The target is the co-chaperone DjlA N-terminal domain-containing protein from Lentisphaerota.

Target sequence: MQPFDAQRFYGEISLAVTAFFSLNDKESLLIVGDLLGCLAEEADVLAQHADTPATARYQLAYDNLATVAKKLQINELLAMLNRLAKCDSPAHTGERKRVINEILKQLDAARALHSF

Starting nanobody binder, numbered sequentially along the chain: QVQLQESGGGLVQAGGSLRLSCAASGSVSRLFITDWDRQAPGKQRELVATIALNGKTRYADSVKGRFTISRDNAKNTVYLQMNSLKPEDTAVYYCNALIYSSERPPGVYWGQGTQVTVSS

A model of the two together, with the target as the first chain:
């Protein structure tokens, strides 16, 4: 059985915070939690508008996720967002929803790992 | 409200220098990662330089050795020093930042852009 890589995904975000911000452990945990929440909120907007990817709401949420992933070098999220960008037509709606659900599942798993 | 404002653009001859500023105002606690991007007419927007909260920087290959990104945490301002400018550096330069405030979750903010024109 292959779990999706929640530990690697969480590890990338945690590493980005420590590598770029030089924060103590307490501050790092707070920032990682806040970033995961922000990403989850944007991913929820993608899911809410998954039938209408041309809308401004969907595109803004995609752009926000992509910008954060690029700035923090979160490769797992970038890979999923690149797959999502290829799903831009009505024929791709099923795959679009599957990719968005994968993003949400990885974010939920990372938040569970963080909450500990 | 958080706002980013670019300034310092203008017209300069090839070989000249300009210094761009990106100042954050409003309820701003910290600029976590600030990028300068640029977009020339008819081209895609490209990353020019990045600076993180801890001072770590990255540059596009096309500007390495010529451009320097820096920050002033007290002023919530990020600078781009552009030396040895070339006509191909002509573009609208945008700053964007991942910003954290104790009053708001982290978010990405964009400036309006400043024009840089390098004449031969």
């Amino acid at each position: 059985m292959q779990p999706f890589d929640a530990q690697r995904f969480y590890g990338e975000i945690s590493l980005a915070v420590t590598a770029f911000f030089s924060l103590n452990d307490k501050e790092s945990l707070l920032i990682v939690g806040d970033l995961l929440g922000c990403l989850a909120e944007e991913a929820d907007v993608l899911a809410q508008h998954a039938d209408t990817p041309a809308t401004a709401r969907y595109q803004l949420a995609y752009d926000n996720l992509a910008t954060v992933a690029k700035k923090l070098q979160i490769n797992e999220l970038l890979a999923m967002l690149n797959r999502l960008a290829k799903c831009d037509s009505p024929a791709h709606t099923g795959e679009r929803k599957r990719v968005i659900n994968e993003i949400l599942k990885q974010l939920d798993a990372a938040r569970a790992l963080h909450s500990f | 409200q958080v706002q980013l404002q670019e300034s310092g653009g203008g017209l300069v001859q090839a070989g000249g220098s300009l210094r761009l500023s990106c100042a954050a105002s409003g309820s701003v606690s910290r600029l976590f990662i600030t990028d300068w991007d640029r977009q020339a007419p008819g081209k895609q927007r490209e990353l020019v330089a990045t600076i993180a909260l801890n001072g770590k920087t990255r540059y596009a290959d096309s500007v390495k050795g010529r451009f320097t990104i820096s920050r002033d945490n007290a002023k919530n301002t990020v600078y781009l020093q552009m030396n040895s400018l070339k006509p191909e550096d002509t573009a609208v330069y945008y700053c964007n930042a991942l910003i954290y405030s104790s009053e708001r979750p982290p978010g990405v903010y964009w400036g309006q852009g400043t024009q840089v024109t390098v004449s031969s």

All structures and outcomes here are computed predictions, with no affinity measurements behind them.

What happens when L98F puts an aromatic ring in place of a leucine in the binder's CDR3?

Result: A predicted loss. Neither the starting design nor this variant can be placed reliably on the target, so no contacts explain the difference. The starting design remains the parent, on which the next variant is built.

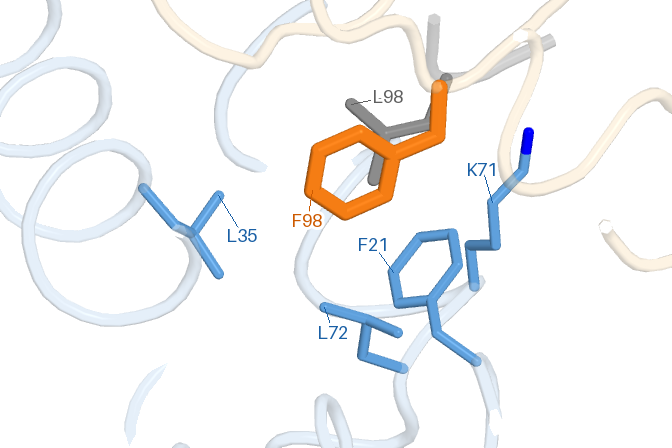
L98F is shown with target Phe21, Leu35, Lys71 and Leu72, the old side chain in gray, the new one in orange and target residues in blue. These views use one predicted model apiece and draw its polar contacts as dashes; some don't hold up in repeat predictions, and the text doesn't count them.

Does F32W, which enlarges an aromatic side chain in CDR1, improve the design?

Result: The variant underperforms in silico. Its position on the target is uncertain with either phenylalanine or tryptophan, leaving the cause open. The parent keeps Phe32.

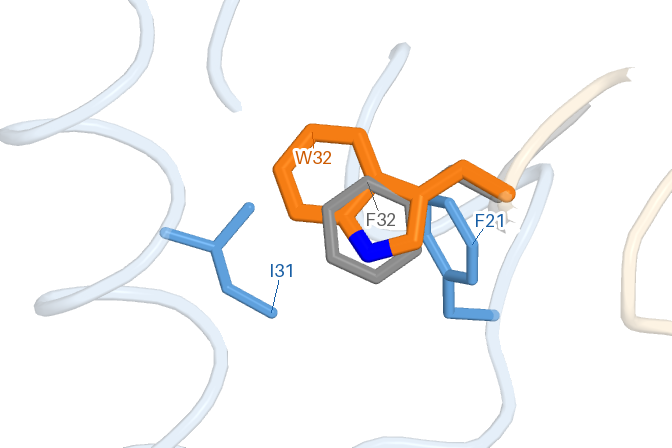
F32W is shown beside target Phe21 and Ile31.

How does the binder respond to P106I, exchanging a CDR3 proline for isoleucine?

Result: A predicted gain. The nanobody now adopts a well-defined position, with its Ile106 resting against target Asp34 and Leu35. The branched hydrocarbon may supply useful surface against this helix, and removing proline may also free the loop's backbone. P106I is carried forward.

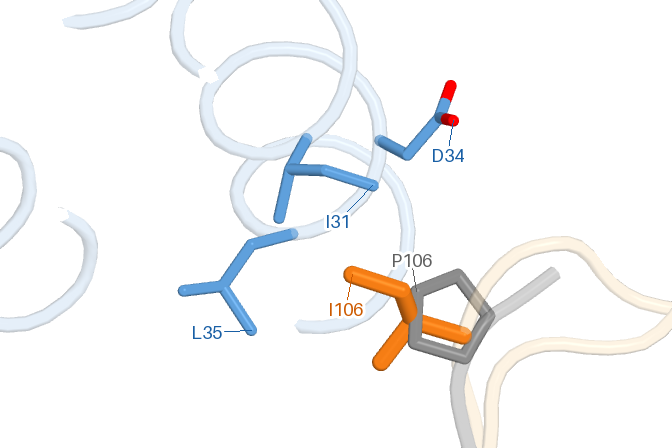
P106I appears with target Ile31, Asp34 and Leu35.

What does a negative charge in CDR1 do, introduced by I33D?

Result: It brings a large predicted loss. The parent's Ile33 lies against target Phe20, Phe21, Lys71 and Leu72, whereas the aspartate variant has no dependable placement. Even with a lysine nearby, this mostly nonpolar patch probably cannot compensate a carboxylate for the water it sheds. Ile33 stays.

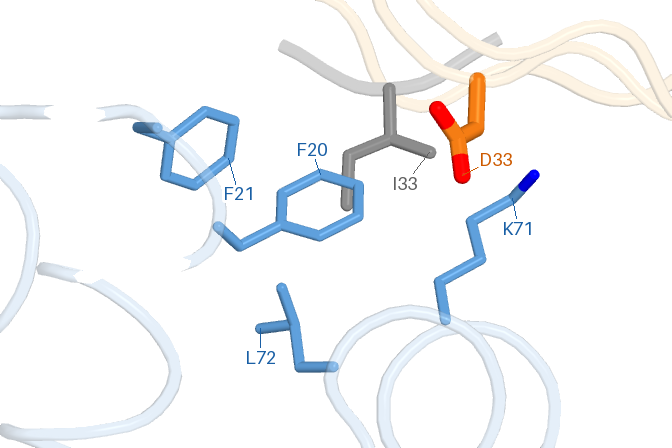
I33D is drawn with target Phe20, Phe21, Lys71 and Leu72.

What follows from R104N, which turns a CDR3 arginine into a shorter, neutral asparagine?

Result: The variant underperforms the parent in silico and is dropped. Binder Arg104 forms salt bridges with target Glu41 and Glu42, while asparagine finds no lasting partner. Neighboring binder Pro105 also loses its contact with target Asp34. Both reach and positive charge seem suited to this acidic pair.

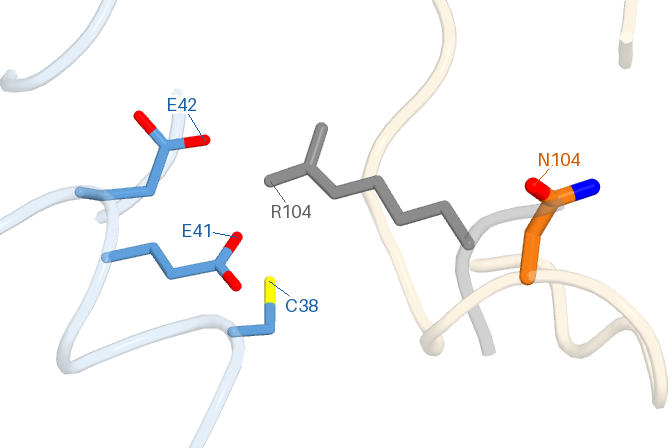
R104N is shown near target Cys38, Glu41 and Glu42.

Does I33F, keeping the position hydrophobic but making it aromatic, suit the target?

Result: No, the predicted loss is large. The contacts of binder Ile33 with target Phe20, Phe21, Lys71 and Leu72 again give way to an uncertain arrangement. Together with I33D, this suggests that the site needs a side chain both nonpolar and modest in size. The parent is unchanged.

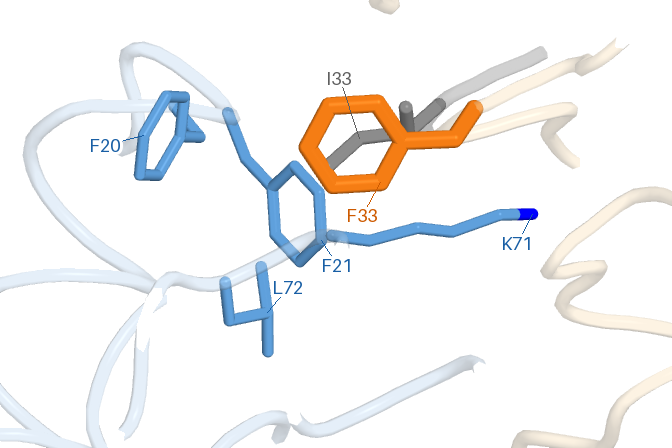
I33F appears alongside target Phe20, Phe21, Lys71 and Leu72.

What comes of G107Y, placing a tyrosine where CDR3 has a glycine?

Result: Essentially no predicted change. Binder Gly107 only grazes target Cys38. Tyrosine lies against target Asn64 and hydrogen-bonds to it, but binder Trp110 loses its own hydrogen bond to that residue. One interaction may simply offset the other, and the parent keeps glycine.

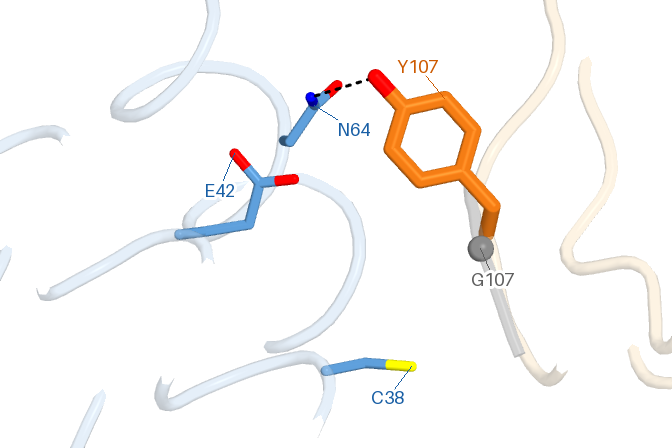
G107Y is drawn with target Cys38, Glu42 and Asn64.

How does I106Y fare, with a hydroxyl-bearing ring replacing the CDR3 isoleucine?

Result: It underperforms by a wide margin in silico. Binder Ile106 sits against target Asp34 and Leu35, but with tyrosine the complex is no longer modelled with confidence. The ring may be too bulky, or its hydroxyl poorly accommodated. Ile106 is retained.

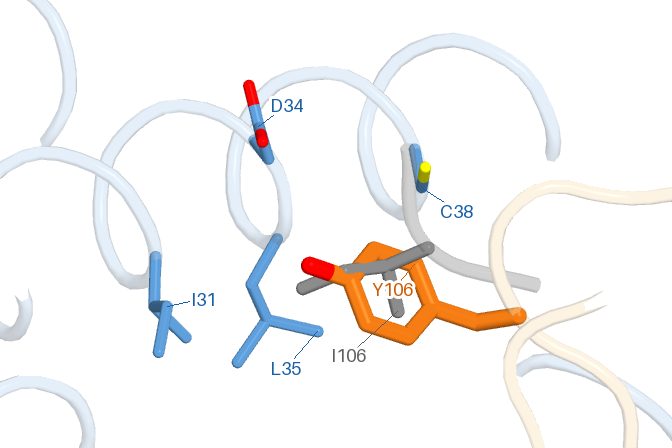
I106Y is shown with target Ile31, Asp34, Leu35 and Cys38.

What is the effect of F32L, trading a CDR1 ring for a branched aliphatic side chain?

Result: A large predicted gain. Binder Phe32 touches target Phe21 and Ile31, while leucine keeps only the Phe21 contact, and binder Val108 also loses its packing against target Thr67. These contacts alone do not explain the improvement. Since tryptophan fares worse than phenylalanine, a smaller residue may let the loop sit more comfortably. The F32L variant becomes the parent.

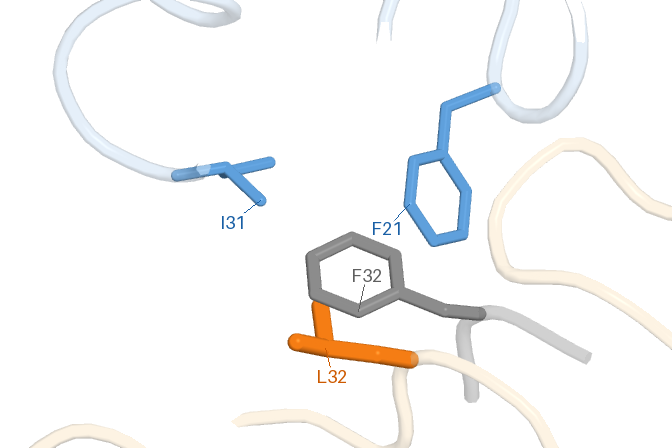
F32L appears next to target Phe21 and Ile31.

What happens when I33V shortens a CDR1 side chain while Y100R adds a positive charge to CDR3?

Result: The pair far outperforms the parent in silico. Binder Val33 keeps isoleucine's contacts with target Phe21 and Lys71, giving up Phe20 and Leu72. Where binder Tyr100 touches and hydrogen-bonds to target Asp34, arginine forms a salt bridge with it and lies along target Ile31.

Elsewhere, binder Leu53 gains contact with target Leu23, binder Arg58 hydrogen-bonds to the backbone of target Lys70, and binder Asn96 hydrogen-bonds to target Thr67. Charge pairing and a subtly different seating could both contribute, but neither mutation can be credited alone. Both are carried forward.

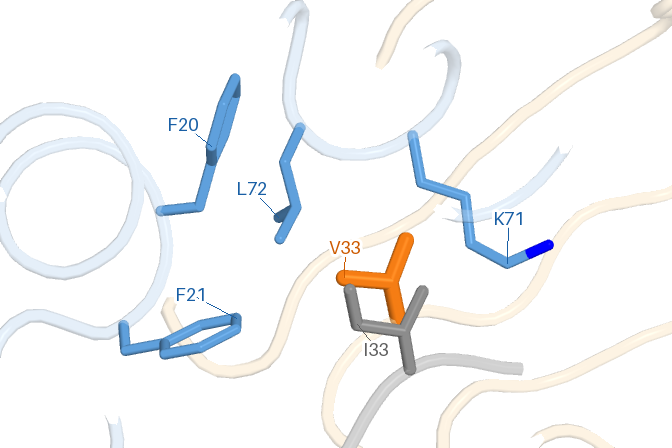
I33V is drawn with target Phe20, Phe21, Lys71 and Leu72.

Does I106F, an aromatic replacement without tyrosine's hydroxyl, benefit this parent?

Result: The outcome is a large predicted loss. Phenylalanine keeps isoleucine's contacts with target Asp34, Leu35 and Cys38 and adds Ile31. Binder Leu98, Pro105 and Val108 gain packing too. However, binder Val33 and Asp35 lose their packing against target Phe21 and Lys71, respectively, and binder Asn54 loses its hydrogen bond to the backbone of target Phe20.

With both aromatic residues faring poorly, bulk is a likelier cause than the hydroxyl, perhaps shifting the other loops out of place. The parent keeps Ile106.

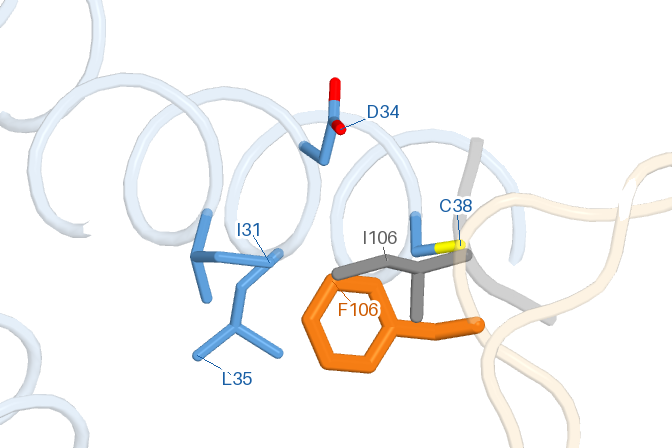
I106F is shown beside target Ile31, Asp34, Leu35 and Cys38.

How do L53R in CDR2 and A97P in CDR3 perform together?

Result: They underperform badly in silico, and neither is kept. Binder Leu53 contacts target Phe21 and Leu23; arginine retains Phe21, loses Leu23 and makes a backbone-to-backbone hydrogen bond with target Phe20. Binder Ala97 brushes target Lys71, whereas proline has no consistent contact.

Although binder Asn96 and Val108 gain interactions, binder Asn54 loses hydrogen bonds to target Ser22 and the Phe20 backbone, and binder Arg58 loses its bond to target Lys70. Either a charge beside nonpolar residues or proline's backbone constraint could be responsible.

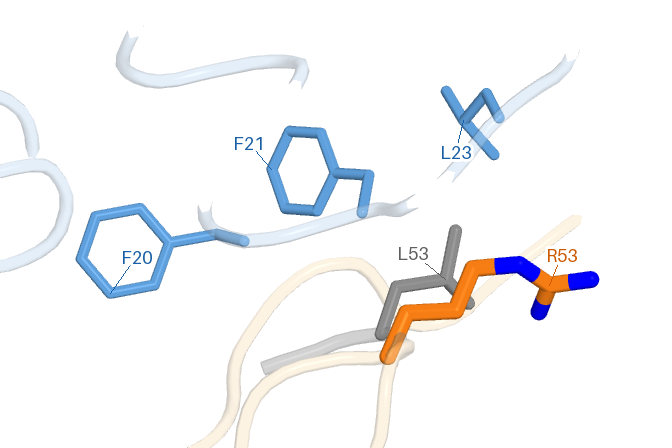
L53R appears with target Phe20, Phe21 and Leu23.

What does adding a hydroxyl to CDR2 through A52S do?

Result: The variant is about level with the parent in silico. Like alanine, serine rests against target Phe20, and it adds a hydrogen bond to that residue's backbone. Binder Asn54 also gains packing against target Ser22. The new bond may only repay the cost of taking the hydroxyl out of water. Ala52 stays.

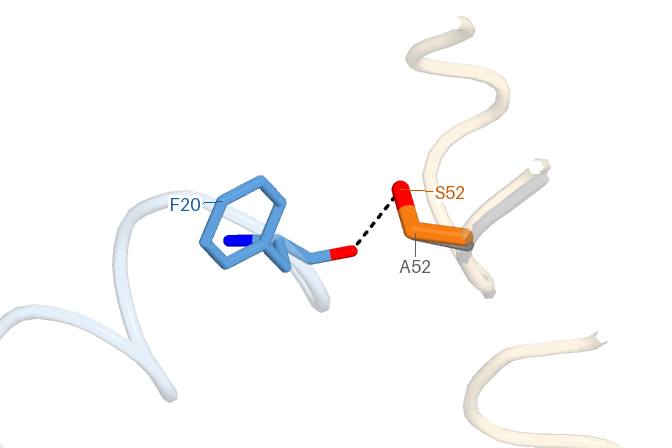
A52S is drawn beside target Phe20.

What happens when L98A cuts a CDR3 side chain back to a methyl group?

Result: A large predicted loss follows. Binder Leu98 makes only glancing contact with target Leu35, Val68, Lys71 and Leu72, yet the alanine variant cannot be positioned reliably. Phenylalanine also underperforms here in the starting design, so leucine may be the size that fills the space or supports the loop. It is retained.

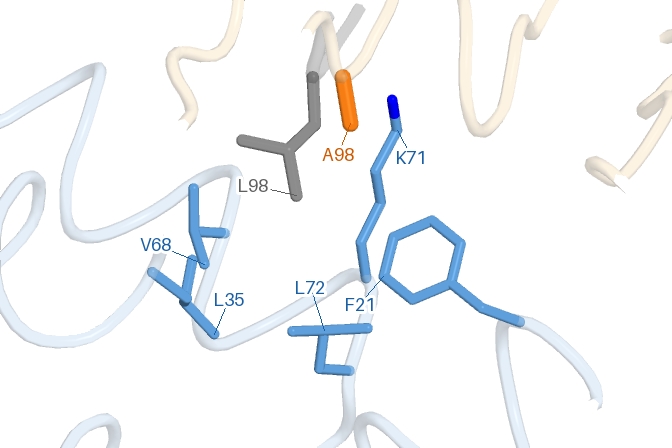
L98A is shown with target Phe21, Leu35, Val68, Lys71 and Leu72.

How does the design respond to R58F in CDR2 combined with G107N in CDR3?

Result: It falls far below the parent in silico. Binder Arg58 hydrogen-bonds to the backbone of target Lys70 and lies against Gln73; phenylalanine, whose side chain cannot donate that bond, contacts target Phe20 instead. Binder Asn107 skims target Cys38, as glycine does, and also Glu42.

Binder Asn96 trades its hydrogen bond with target Thr67 for a backbone-mediated one with Lys71. Binder Leu98 gains packing against target Leu72, and binder Arg100 gains a salt bridge with target Glu27. The lost hydrogen bonds may matter more, but the two mutations cannot be separated. Both are dropped.

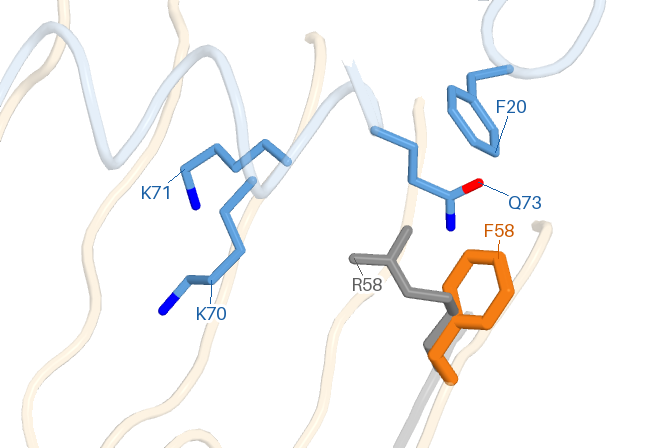
R58F appears with target Phe20, Lys70, Lys71 and Gln73.

What comes of pairing A52I, a larger side chain in CDR2, with V108T, a more polar one in CDR3?

Result: The predicted loss is large, and the parent stands. Binder Ala52 contacts target Phe20 and binder Val108 contacts target Asn64, but the variant has no trustworthy placement to compare. Isoleucine might crowd a site that accepts alanine and serine, or threonine's hydroxyl might be poorly accommodated.

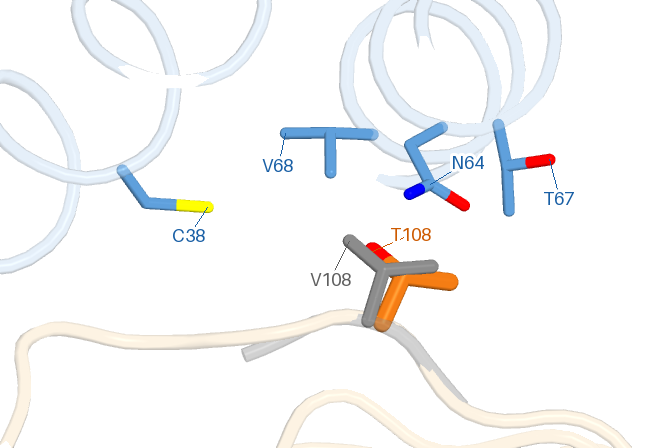
V108T is drawn with target Cys38, Asn64, Thr67 and Val68.

The best design overall carries F32L, I33V, Y100R and P106I. It far outperforms the starting nanobody in silico, and its interface is modelled with confidence.

Final sequence: QVQLQESGGGLVQAGGSLRLSCAASGSVSRLLVTDWDRQAPGKQRELVATIALNGKTRYADSVKGRFTISRDNAKNTVYLQMNSLKPEDTAVYYCNALIRSSERPIGVYWGQGTQVTVSS

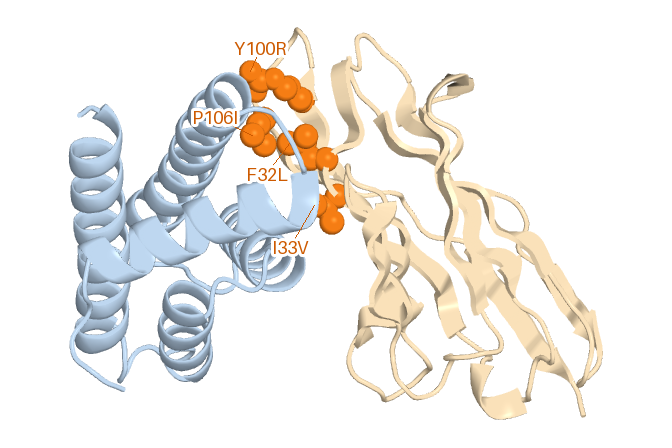
The whole final complex shows the target in pale blue and the binder in pale orange, with side chains that differ from the start as orange spheres.

Against this target, the predictions favor compact nonpolar side chains around its Phe20, Phe21 and Leu23, supplied by binder Leu32, Val33, Ala52 and Leu53, with serine tolerated at 52. They also favor isoleucine at binder position 106, against target Asp34, Leu35 and Cys38, and leucine at binder position 98 despite its light contacts.

The target's charges are met by opposite ones: binder Arg104 pairs with target Glu41 and Glu42, binder Arg100 with target Asp34, and binder Asp35 with target Lys71. Of these, only Arg104 is tested on its own. Binder Asn54, Arg58, Asn96 and Trp110 provide the modelled hydrogen bonds.

The predictions argue against aromatic bulk at binder positions 32, 33, 98 and 106, a negative charge at 33, and shortening Leu98 or Arg104. They favor side chains that fit while preserving the surrounding interactions, since added contacts alone often bring no predicted gain.